# Shaping a minibinder against a Prevent-host-death antitoxin

The surface covered by this binder runs from a set of strands, across a mostly nonpolar loop, to a helical region rich in acidic side chains. It belongs to the Prevent-host-death protein of Actinomycetes, the antitoxin of a toxin-antitoxin system. The 72-residue minibinder meets it mainly through helix 1 and helix 4.

Target sequence: MATVRHFDTFTSARNNFRGVLDAARKGVVTTVTRDKERFVVVSADALREQLRRLLPSQAVVVSEGGGWAAFIPGVPVHGDADSFDDAIGDLIDALRDYADDWNDRLHSAPNHGQHHSLVELVELSDDEQLREWLVGRTDAVTDTAGALART

Starting binder sequence: NAWRRYIHFLAFEHPDDPDVQEALRVYRAIAGPDGLTAAQQEILVVALRRAFSSIGFDDDEVDRFIRRLRRH

Folding the sequences together gives this model.
């Protein structure tokens, strides 16, 4: 019925790791304490969904002069292309470049610590999931100017 | 062109930042009907670096961002 929720050592968690993953799949929080630090194991899909809800993209997409641009306010990324879809794809590429830079060096720099959750969301998402996050689902949307604030 | 679309977005997001507004002014002063020459892009880049610093972006990430702008 209830799975093990807490492990005092890495070795005990390792010896029970199938149960840890099974609990995570069911949404049960499992913790591992080592020294004074606590760690959790959660489903990647569940974490992505929580991050997606907590971090609306607030993406801005504009058409001007025969081209399309897409931006995220406060994040140094942009996409630009001749079509809407290609501009969003270019923005996704920029997000992946930003996340790579963040992991390599920016996480400890001033003014970038606030983007940890954004980077996690980018890393946990495939391109289709990022596109939905940026502009919403395209199959069943009554999208009119001003009807959708942001995705 | 990407430079035009981006500088106007930046100015819209930061209407009271004097370095951002200066970058917009520089763009408007140099851009022609066909956009920016490579030499003009470098003039704008000087103003954009100040604007990015003013709004809190790190110099190294600014370099990556400007490289992407130049590719358009």
């Amino acid at each position: 019925m209830a799975t093990v929720r807490h492990f005092d050592t890495f070795t005990s968690a390792r010896n029970n790791f199938r149960g840890v993953l099974d609990a995570a799949r069911k949404g049960v929080v499992t913790t591992v304490t080592r020294d004074k630090e606590r760690f959790v194991v959660v489903s990647a899909d569940a974490l992505r969904e929580q991050l997606r809800r907590l971090l609306p993209s607030q993406a801005v997409v504009v058409s001007e002069g025969g081209g399309w641009a897409a931006f995220i306010p406060g994040v140094p990324v942009h996409g630009d292309a001749d079509s809407f879809d290609d501009a969003i794809g270019d923005l996704i590429d920029a997000l992946r470049d930003y996340a790579d830079d963040w992991n390599d060096r920016l996480h400890s720099a001033p003014n970038h610590g606030q983007h940890h959750s954004l980077v996690e969301l980018v890393e946990l998402s495939d391109d289709e999931q990022l596109r939905e996050w940026l502009v919403g689902r395209t199959d069943a949307v009554t999208d009119t100017a001003g009807a959708l604030a942001r995705t | 062109n990407a430079w035009r679309r981006y500088i106007h977005f930046l100015a819209f997001e930061h209407p009271d930042d004097p370095d951002v507004q200066e970058a917009l002014r520089v763009y408007r002063a140099i851009a022609g009907p066909d956009g920016l020459t490579a030499a003009q892009q470098e003039i704008l880049v000087v103003a954009l670096r100040r604007a990015f610093s003013s709004i809190g972006f790190d110099d190294d990430e600014v370099d990556r961002f400007i490289r992407r702008l130049r590719r358009h």

All structures and binding outcomes here come from computed models of the complex, not from measurements. Each design is built on the best design so far and compared with it.

## The strand face and the central loop

F9Y, in binder helix 1, is predicted to be favorable for binding. The phenylalanine lies against target V60, F71 and P73, and the tyrosine keeps an aromatic ring on V60 and F71 while leaving P73. Elsewhere, binder E61 gains a hydrogen bond to target Y98, while binder R5 loses its salt bridge to target E64 and binder G56 its backbone hydrogen bond to target N111. These mixed changes do not clearly explain the gain. F9Y is carried forward.

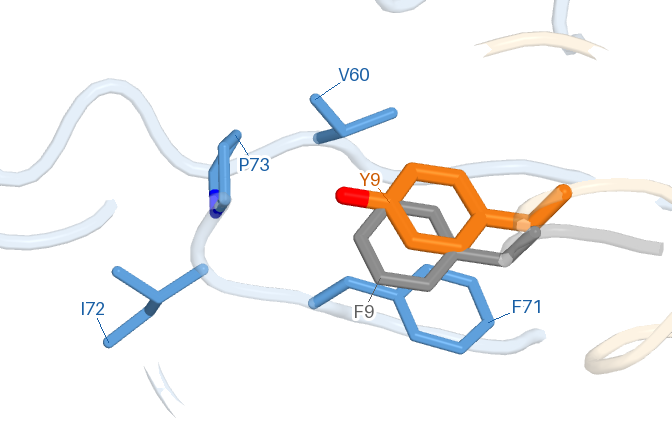
F9Y beside target V60, F71 and P73, with the old side chain in gray, the new one in orange and target residues in blue. Dashes in these pictures mark polar contacts in a single prediction; only those that persist from model to model count as bonds in the text.

Against the target, the variant with Y9M and R64Y is predicted to perform far worse than the best design so far. Binder Y9 covers target V60 and F71, while binder R64, in helix 4, lies along target D97 and Y98 and forms a salt bridge with D101. The variant gives up both that ring and that charge, and cannot be placed reliably on the target. Neither replacement can be blamed alone, and both are dropped.

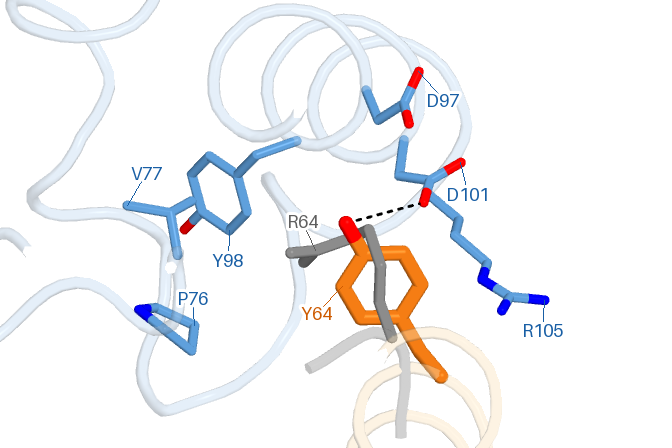
R64Y among target P76, V77, D97, Y98, D101 and R105.

Modelled binding deteriorates sharply after R5L. This helix 1 arginine rests on target E64, G67 and A69, hydrogen bonds to the E64 backbone and forms a salt bridge with target D80. With leucine, no trustworthy complex emerges. A short, branched hydrocarbon can supply neither polar interaction, which probably leaves helix 1 poorly anchored. R5 stays.

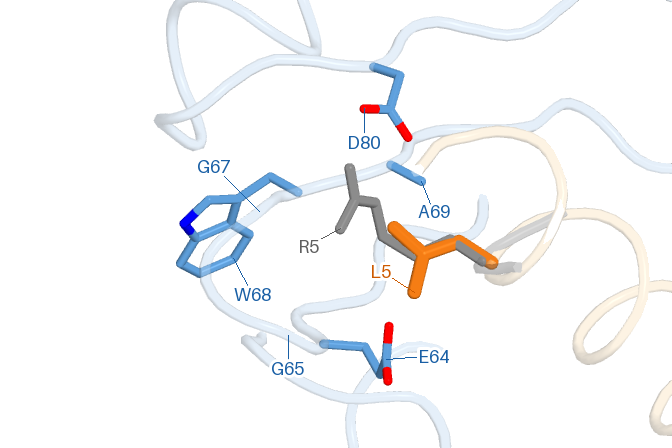
R5L, with the variant laid onto the earlier design's pose, near target E64, G67, A69 and D80.

The combined effect of F57W and R64M on predicted binding is a reduction. Binder F57, in a loop, spans target G74, V75 and P76, whereas the larger tryptophan reaches only P76. Methionine at binder position 64 touches target Y98, D101 and R105 but cannot keep the arginine's salt bridge to D101. The binder also shifts, separating its Y6 from target F71 and its Y9 from target V60, and breaking the salt bridge from its D60 to target R105. Either replacement could be responsible, and neither is kept.

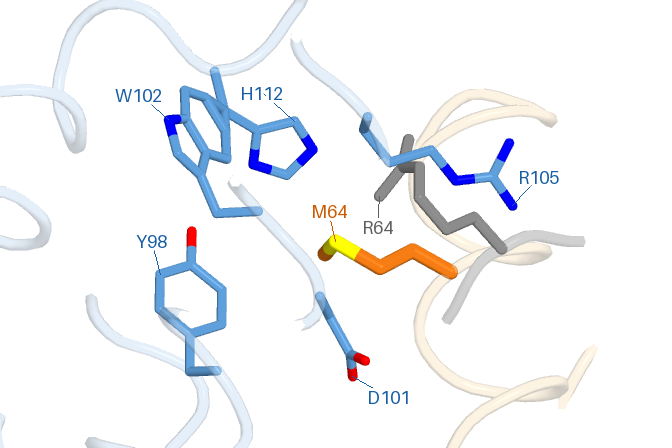
R64M, with the old binder laid onto the new pose, near target Y98, D101 and R105.

Y9F together with F65A is computed to be favorable for binding. The restored binder F9 regains target P73 alongside V60 and F71. In helix 4, binder F65 lies against target P76, V77 and H78, while the alanine only grazes H78. Binder R68 now contacts target H78 and hydrogen bonds to its backbone, and binder R5 recovers its salt bridge to target E64.

Both replacements are carried forward. The result differs from the start only by F65A, so the advantage over the start belongs to the alanine. Perhaps a large ring here crowds the target loop, and removing it lets helix 4 settle.

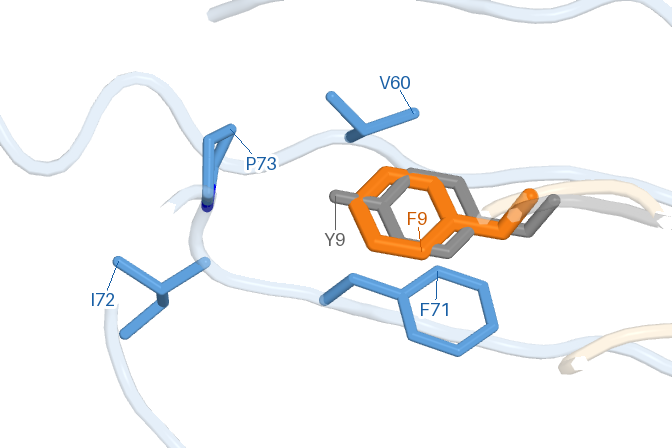
Y9F beside target V60, F71 and P73.

The F57M variant is expected to perform far worse than the best design so far. The phenylalanine covers target G74, V75 and P76, and with methionine the binder finds no dependable placement. A flat, rigid ring plausibly suits this proline-containing stretch better than a flexible chain does, even though both are nonpolar. F57 is retained.

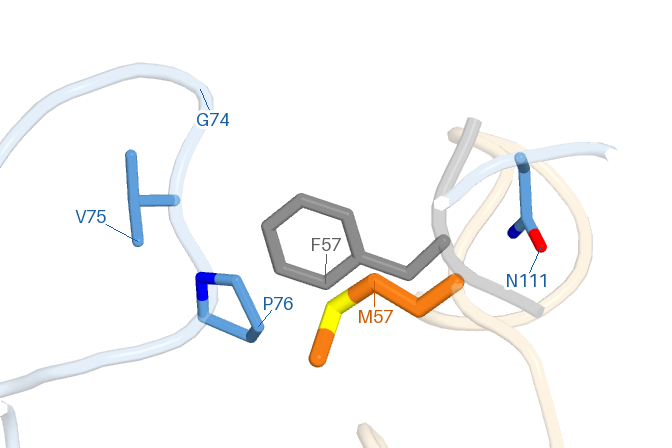
F57M next to target G74, V75, P76 and N111.

Predicted binding improves greatly after R64F. The arginine contacts target Y98 and pairs with D101, but it also sits near the like charge of target R105. The phenylalanine reaches across target P76, V77, D97, Y98 and D101, bridging the loop and the helical region. Binder R67 takes over the salt bridge to D101, and binder H8 and E61 gain hydrogen bonds to target E64 and H115, respectively. Binder R5 loses its salt bridge to target E64, and binder R68 fits less closely against target H78.

The likely benefit is that the ring fills a partly nonpolar site and removes a repulsion, while a neighbor satisfies the acid. Tyrosine and methionine at this position came with other replacements and with binder F65 still present, so they are not clean comparisons. R64F is carried forward.

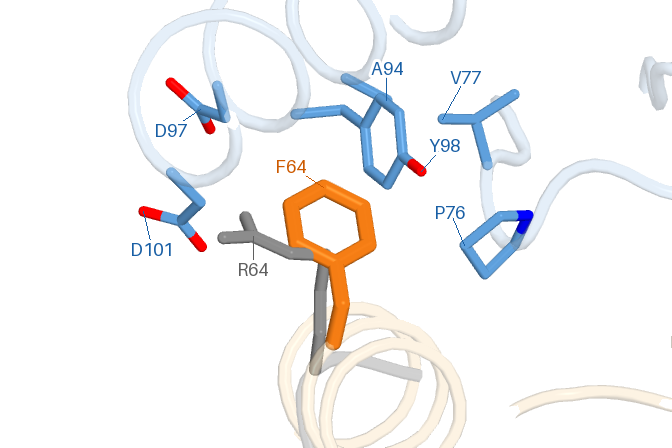
R64F among target P76, V77, D97, Y98 and D101.

## The acidic patches and their neighbors

The effect of R4K on computed binding, judged against the best design so far, is neutral. Lysine preserves this helix 1 position's salt bridge to target E64 and also rests against that residue. Binder R5 regains its own bridge to E64, while binder H8 loses its hydrogen bond there. One positive side chain appears to stand in for another, and R4K is not adopted.

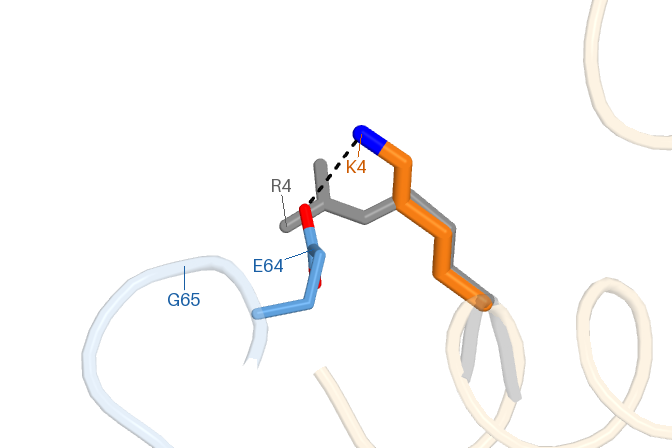
R4K beside target E64 and G65.

A2N is predicted to be neutral for binding. At the start of helix 1, alanine and asparagine both sit against target D80, and the amide adds no hydrogen bond to the target. New contacts from binder R4 to target E64 and from binder A65 to target P76 bring no evident benefit. A2 stays.

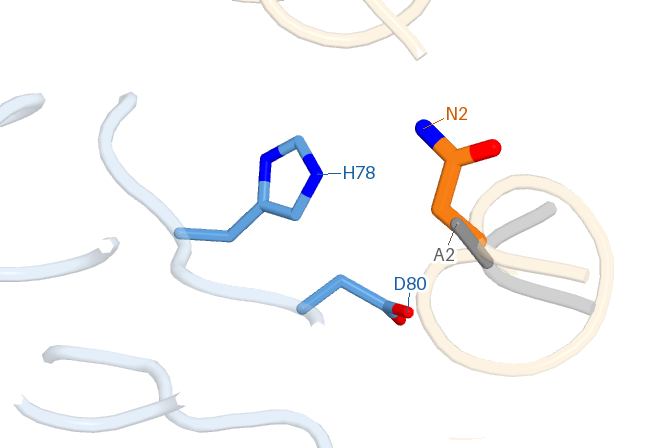
A2N near target H78 and D80.

In the models, the R68M variant performs on par with the best design so far. This helix 4 arginine forms salt bridges with target D90 and D97, hydrogen bonds to the backbones of H78 and D90, and lies on A94. Methionine merely brushes target P76, H78 and A94. Binder R71 switches its salt bridge from target D97 to D90, and binder R5 regains its bridge to target E64, which may compensate. Exposed charge pairs also compete with water, so they can be worth less than they look. R68 is retained.

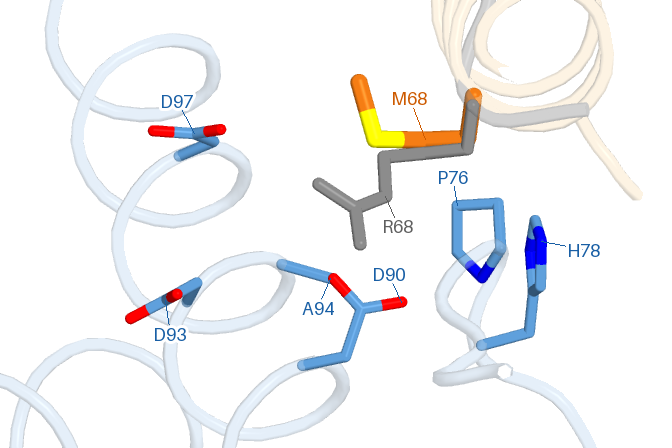
R68M among target P76, H78, D90, A94 and D97.

Modelled binding remains comparable after R4H. Histidine makes only glancing contact with target E64, so the arginine's salt bridge disappears, as does the hydrogen bond from binder H8 to E64. Taken with R4K, this suggests that a charge pair at binder position 4 is optional. The replacement is not kept.

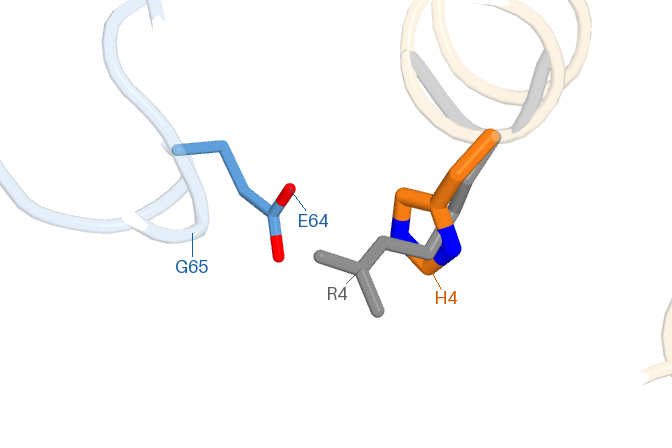
R4H beside target E64 and G65.

The predicted effect of H8K on binding is neutral. One turn further along helix 1, the histidine's hydrogen bond to target E64 becomes a salt bridge from lysine. That glutamate already has binder R4 and R5 nearby, so another positive charge may have little to add. H8 stays.

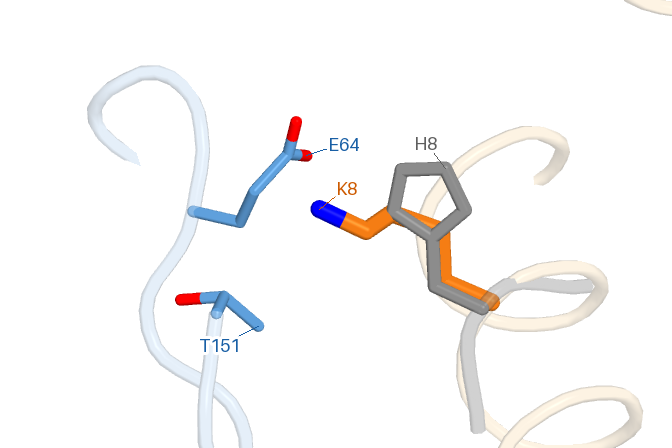
H8K near target E64 and T151.

A2S together with F12Y is computed to be neutral for binding. Serine touches target D80 as alanine does, and tyrosine, further down helix 1, touches target L148 as phenylalanine does. Each replacement adds a hydroxyl that finds no hydrogen bond partner on the target, which may be why so little changes. Neither is carried forward.

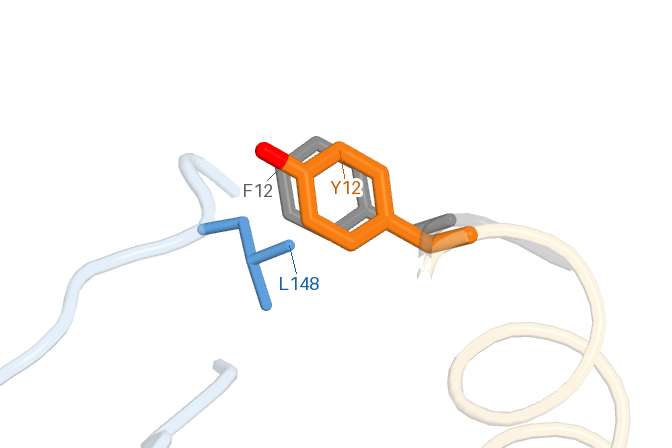
F12Y beside target L148.

The Y6M variant is expected to perform on par with the best design so far. Methionine lies against target F71 and H78, just as the tyrosine does. This helix 1 site seems content with nonpolar bulk, whether or not it is aromatic. Y6 is retained.

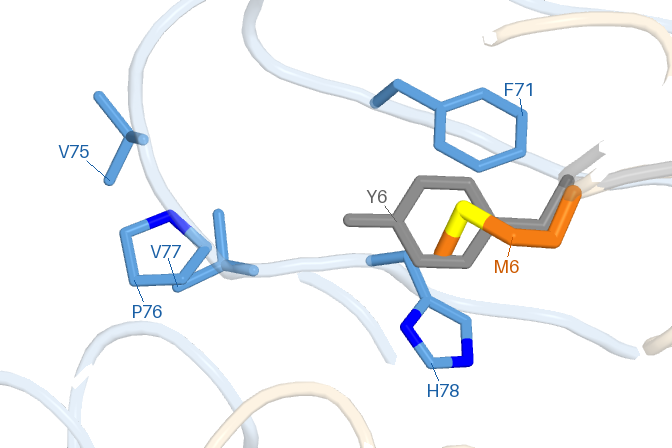
Y6M near target F71, P76 and H78.

## The region around target H78 and D80

Predicted binding deteriorates severely after L69K. The leucine, in helix 4, rests on target H78, and lysine keeps that contact and adds a hydrogen bond to it. Binder D58 also gains a hydrogen bond to target H112. Helix 1 loosens, however: binder A2 leaves target D80, binder F12 leaves target L148, and binder H8 loses its hydrogen bond to target E64. Partly burying a charge may cost more than the new bonds return. L69 stays.

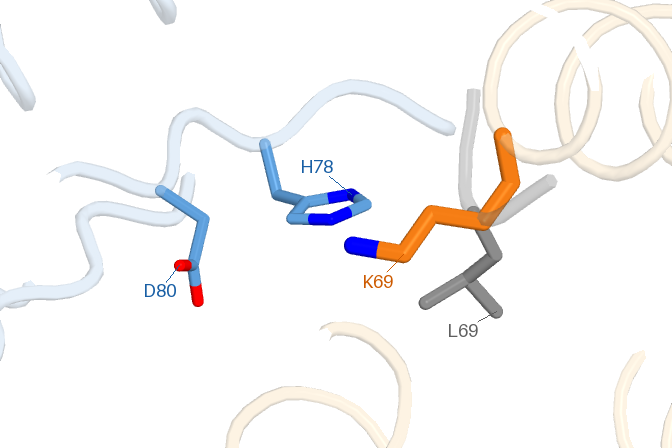
L69K beside target H78 and D80.

The effect of A65W on modelled binding is a large reduction. The alanine only skims target P76, and with tryptophan the binder has no reliable position on the target. With alanine also ahead of phenylalanine here, the likely reading is that helix 4 has little room above the target loop. A65 is retained.

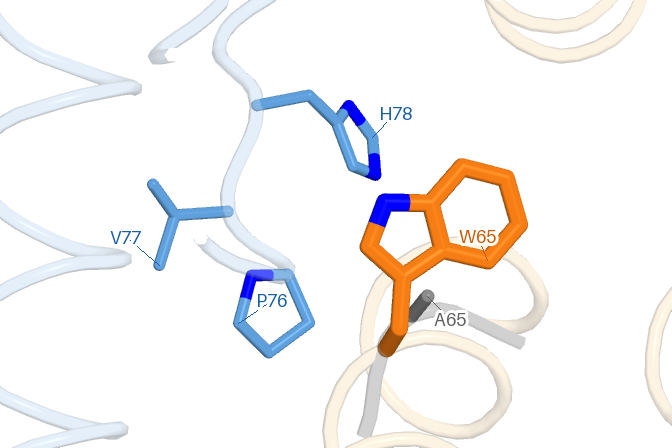
A65W next to target P76, V77 and H78.

A2H together with R5Y is predicted to be strongly unfavorable for binding. Histidine trades the alanine's contact with target D80 for faint contact with H78 and D80. Tyrosine keeps the arginine's hydrogen bond to the target E64 backbone and still touches E64 and A69, but loses G67 and the salt bridge to D80. Binder H72 also leaves D80. Weaker engagement of this aspartate would fit the R5L result, although the two replacements cannot be separated. Both are dropped.

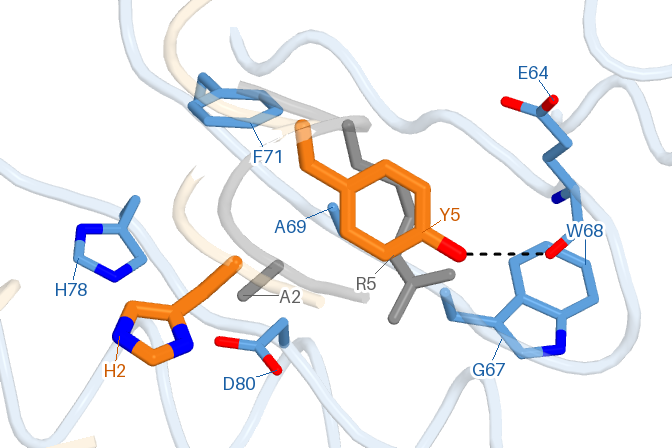
R5Y and A2H among target E64, G67, A69, H78 and D80.

Against the target, the L69R variant is computed to perform far worse than the best design so far. Arginine keeps the leucine's contact with target H78, adding a hydrogen bond to it and a salt bridge to target D90. Meanwhile, binder A2 and H72 both lose target D80, and binder E13 loses its salt bridge to target R150. As with lysine, a long, charged side chain seems to make local bonds at the expense of the wider fit. L69R is not kept.

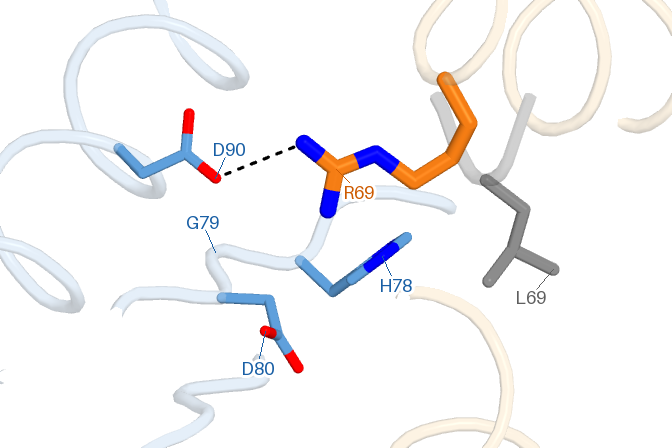
L69R near target H78, D80 and D90.

## The interface as a whole

The best design overall is the one produced by R64F. It differs from the start by R64F and F65A, and its predicted binding is far better, with a confidently modelled interface.

Final binder sequence: NAWRRYIHFLAFEHPDDPDVQEALRVYRAIAGPDGLTAAQQEILVVALRRAFSSIGFDDDEVDFAIRRLRRH

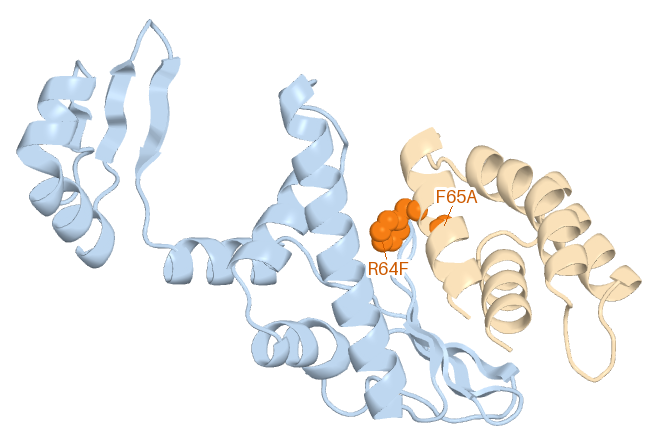
The final complex, with the target in pale blue, the binder in pale orange and the side chains changed by R64F and F65A as orange spheres.

Around the target loop from G74 to H78, the predictions favor phenylalanine at binder positions 57 and 64, a small alanine at 65 and a nonpolar leucine at 69. On the strand face, they favor arginine at binder position 5, reaching target D80 and the E64 backbone. Phenylalanine or tyrosine suits binder position 9 over target V60 and F71, though the need for a ring there is not tested alone.

Binder positions 2, 4, 6, 8, 12 and 68 each accept at least one alternative with little predicted change, and extra salt bridges to target E64 offer no evident advantage. The models argue against bulk at binder position 65, a positive charge at 69, methionine at 57 and the loss of arginine at 5.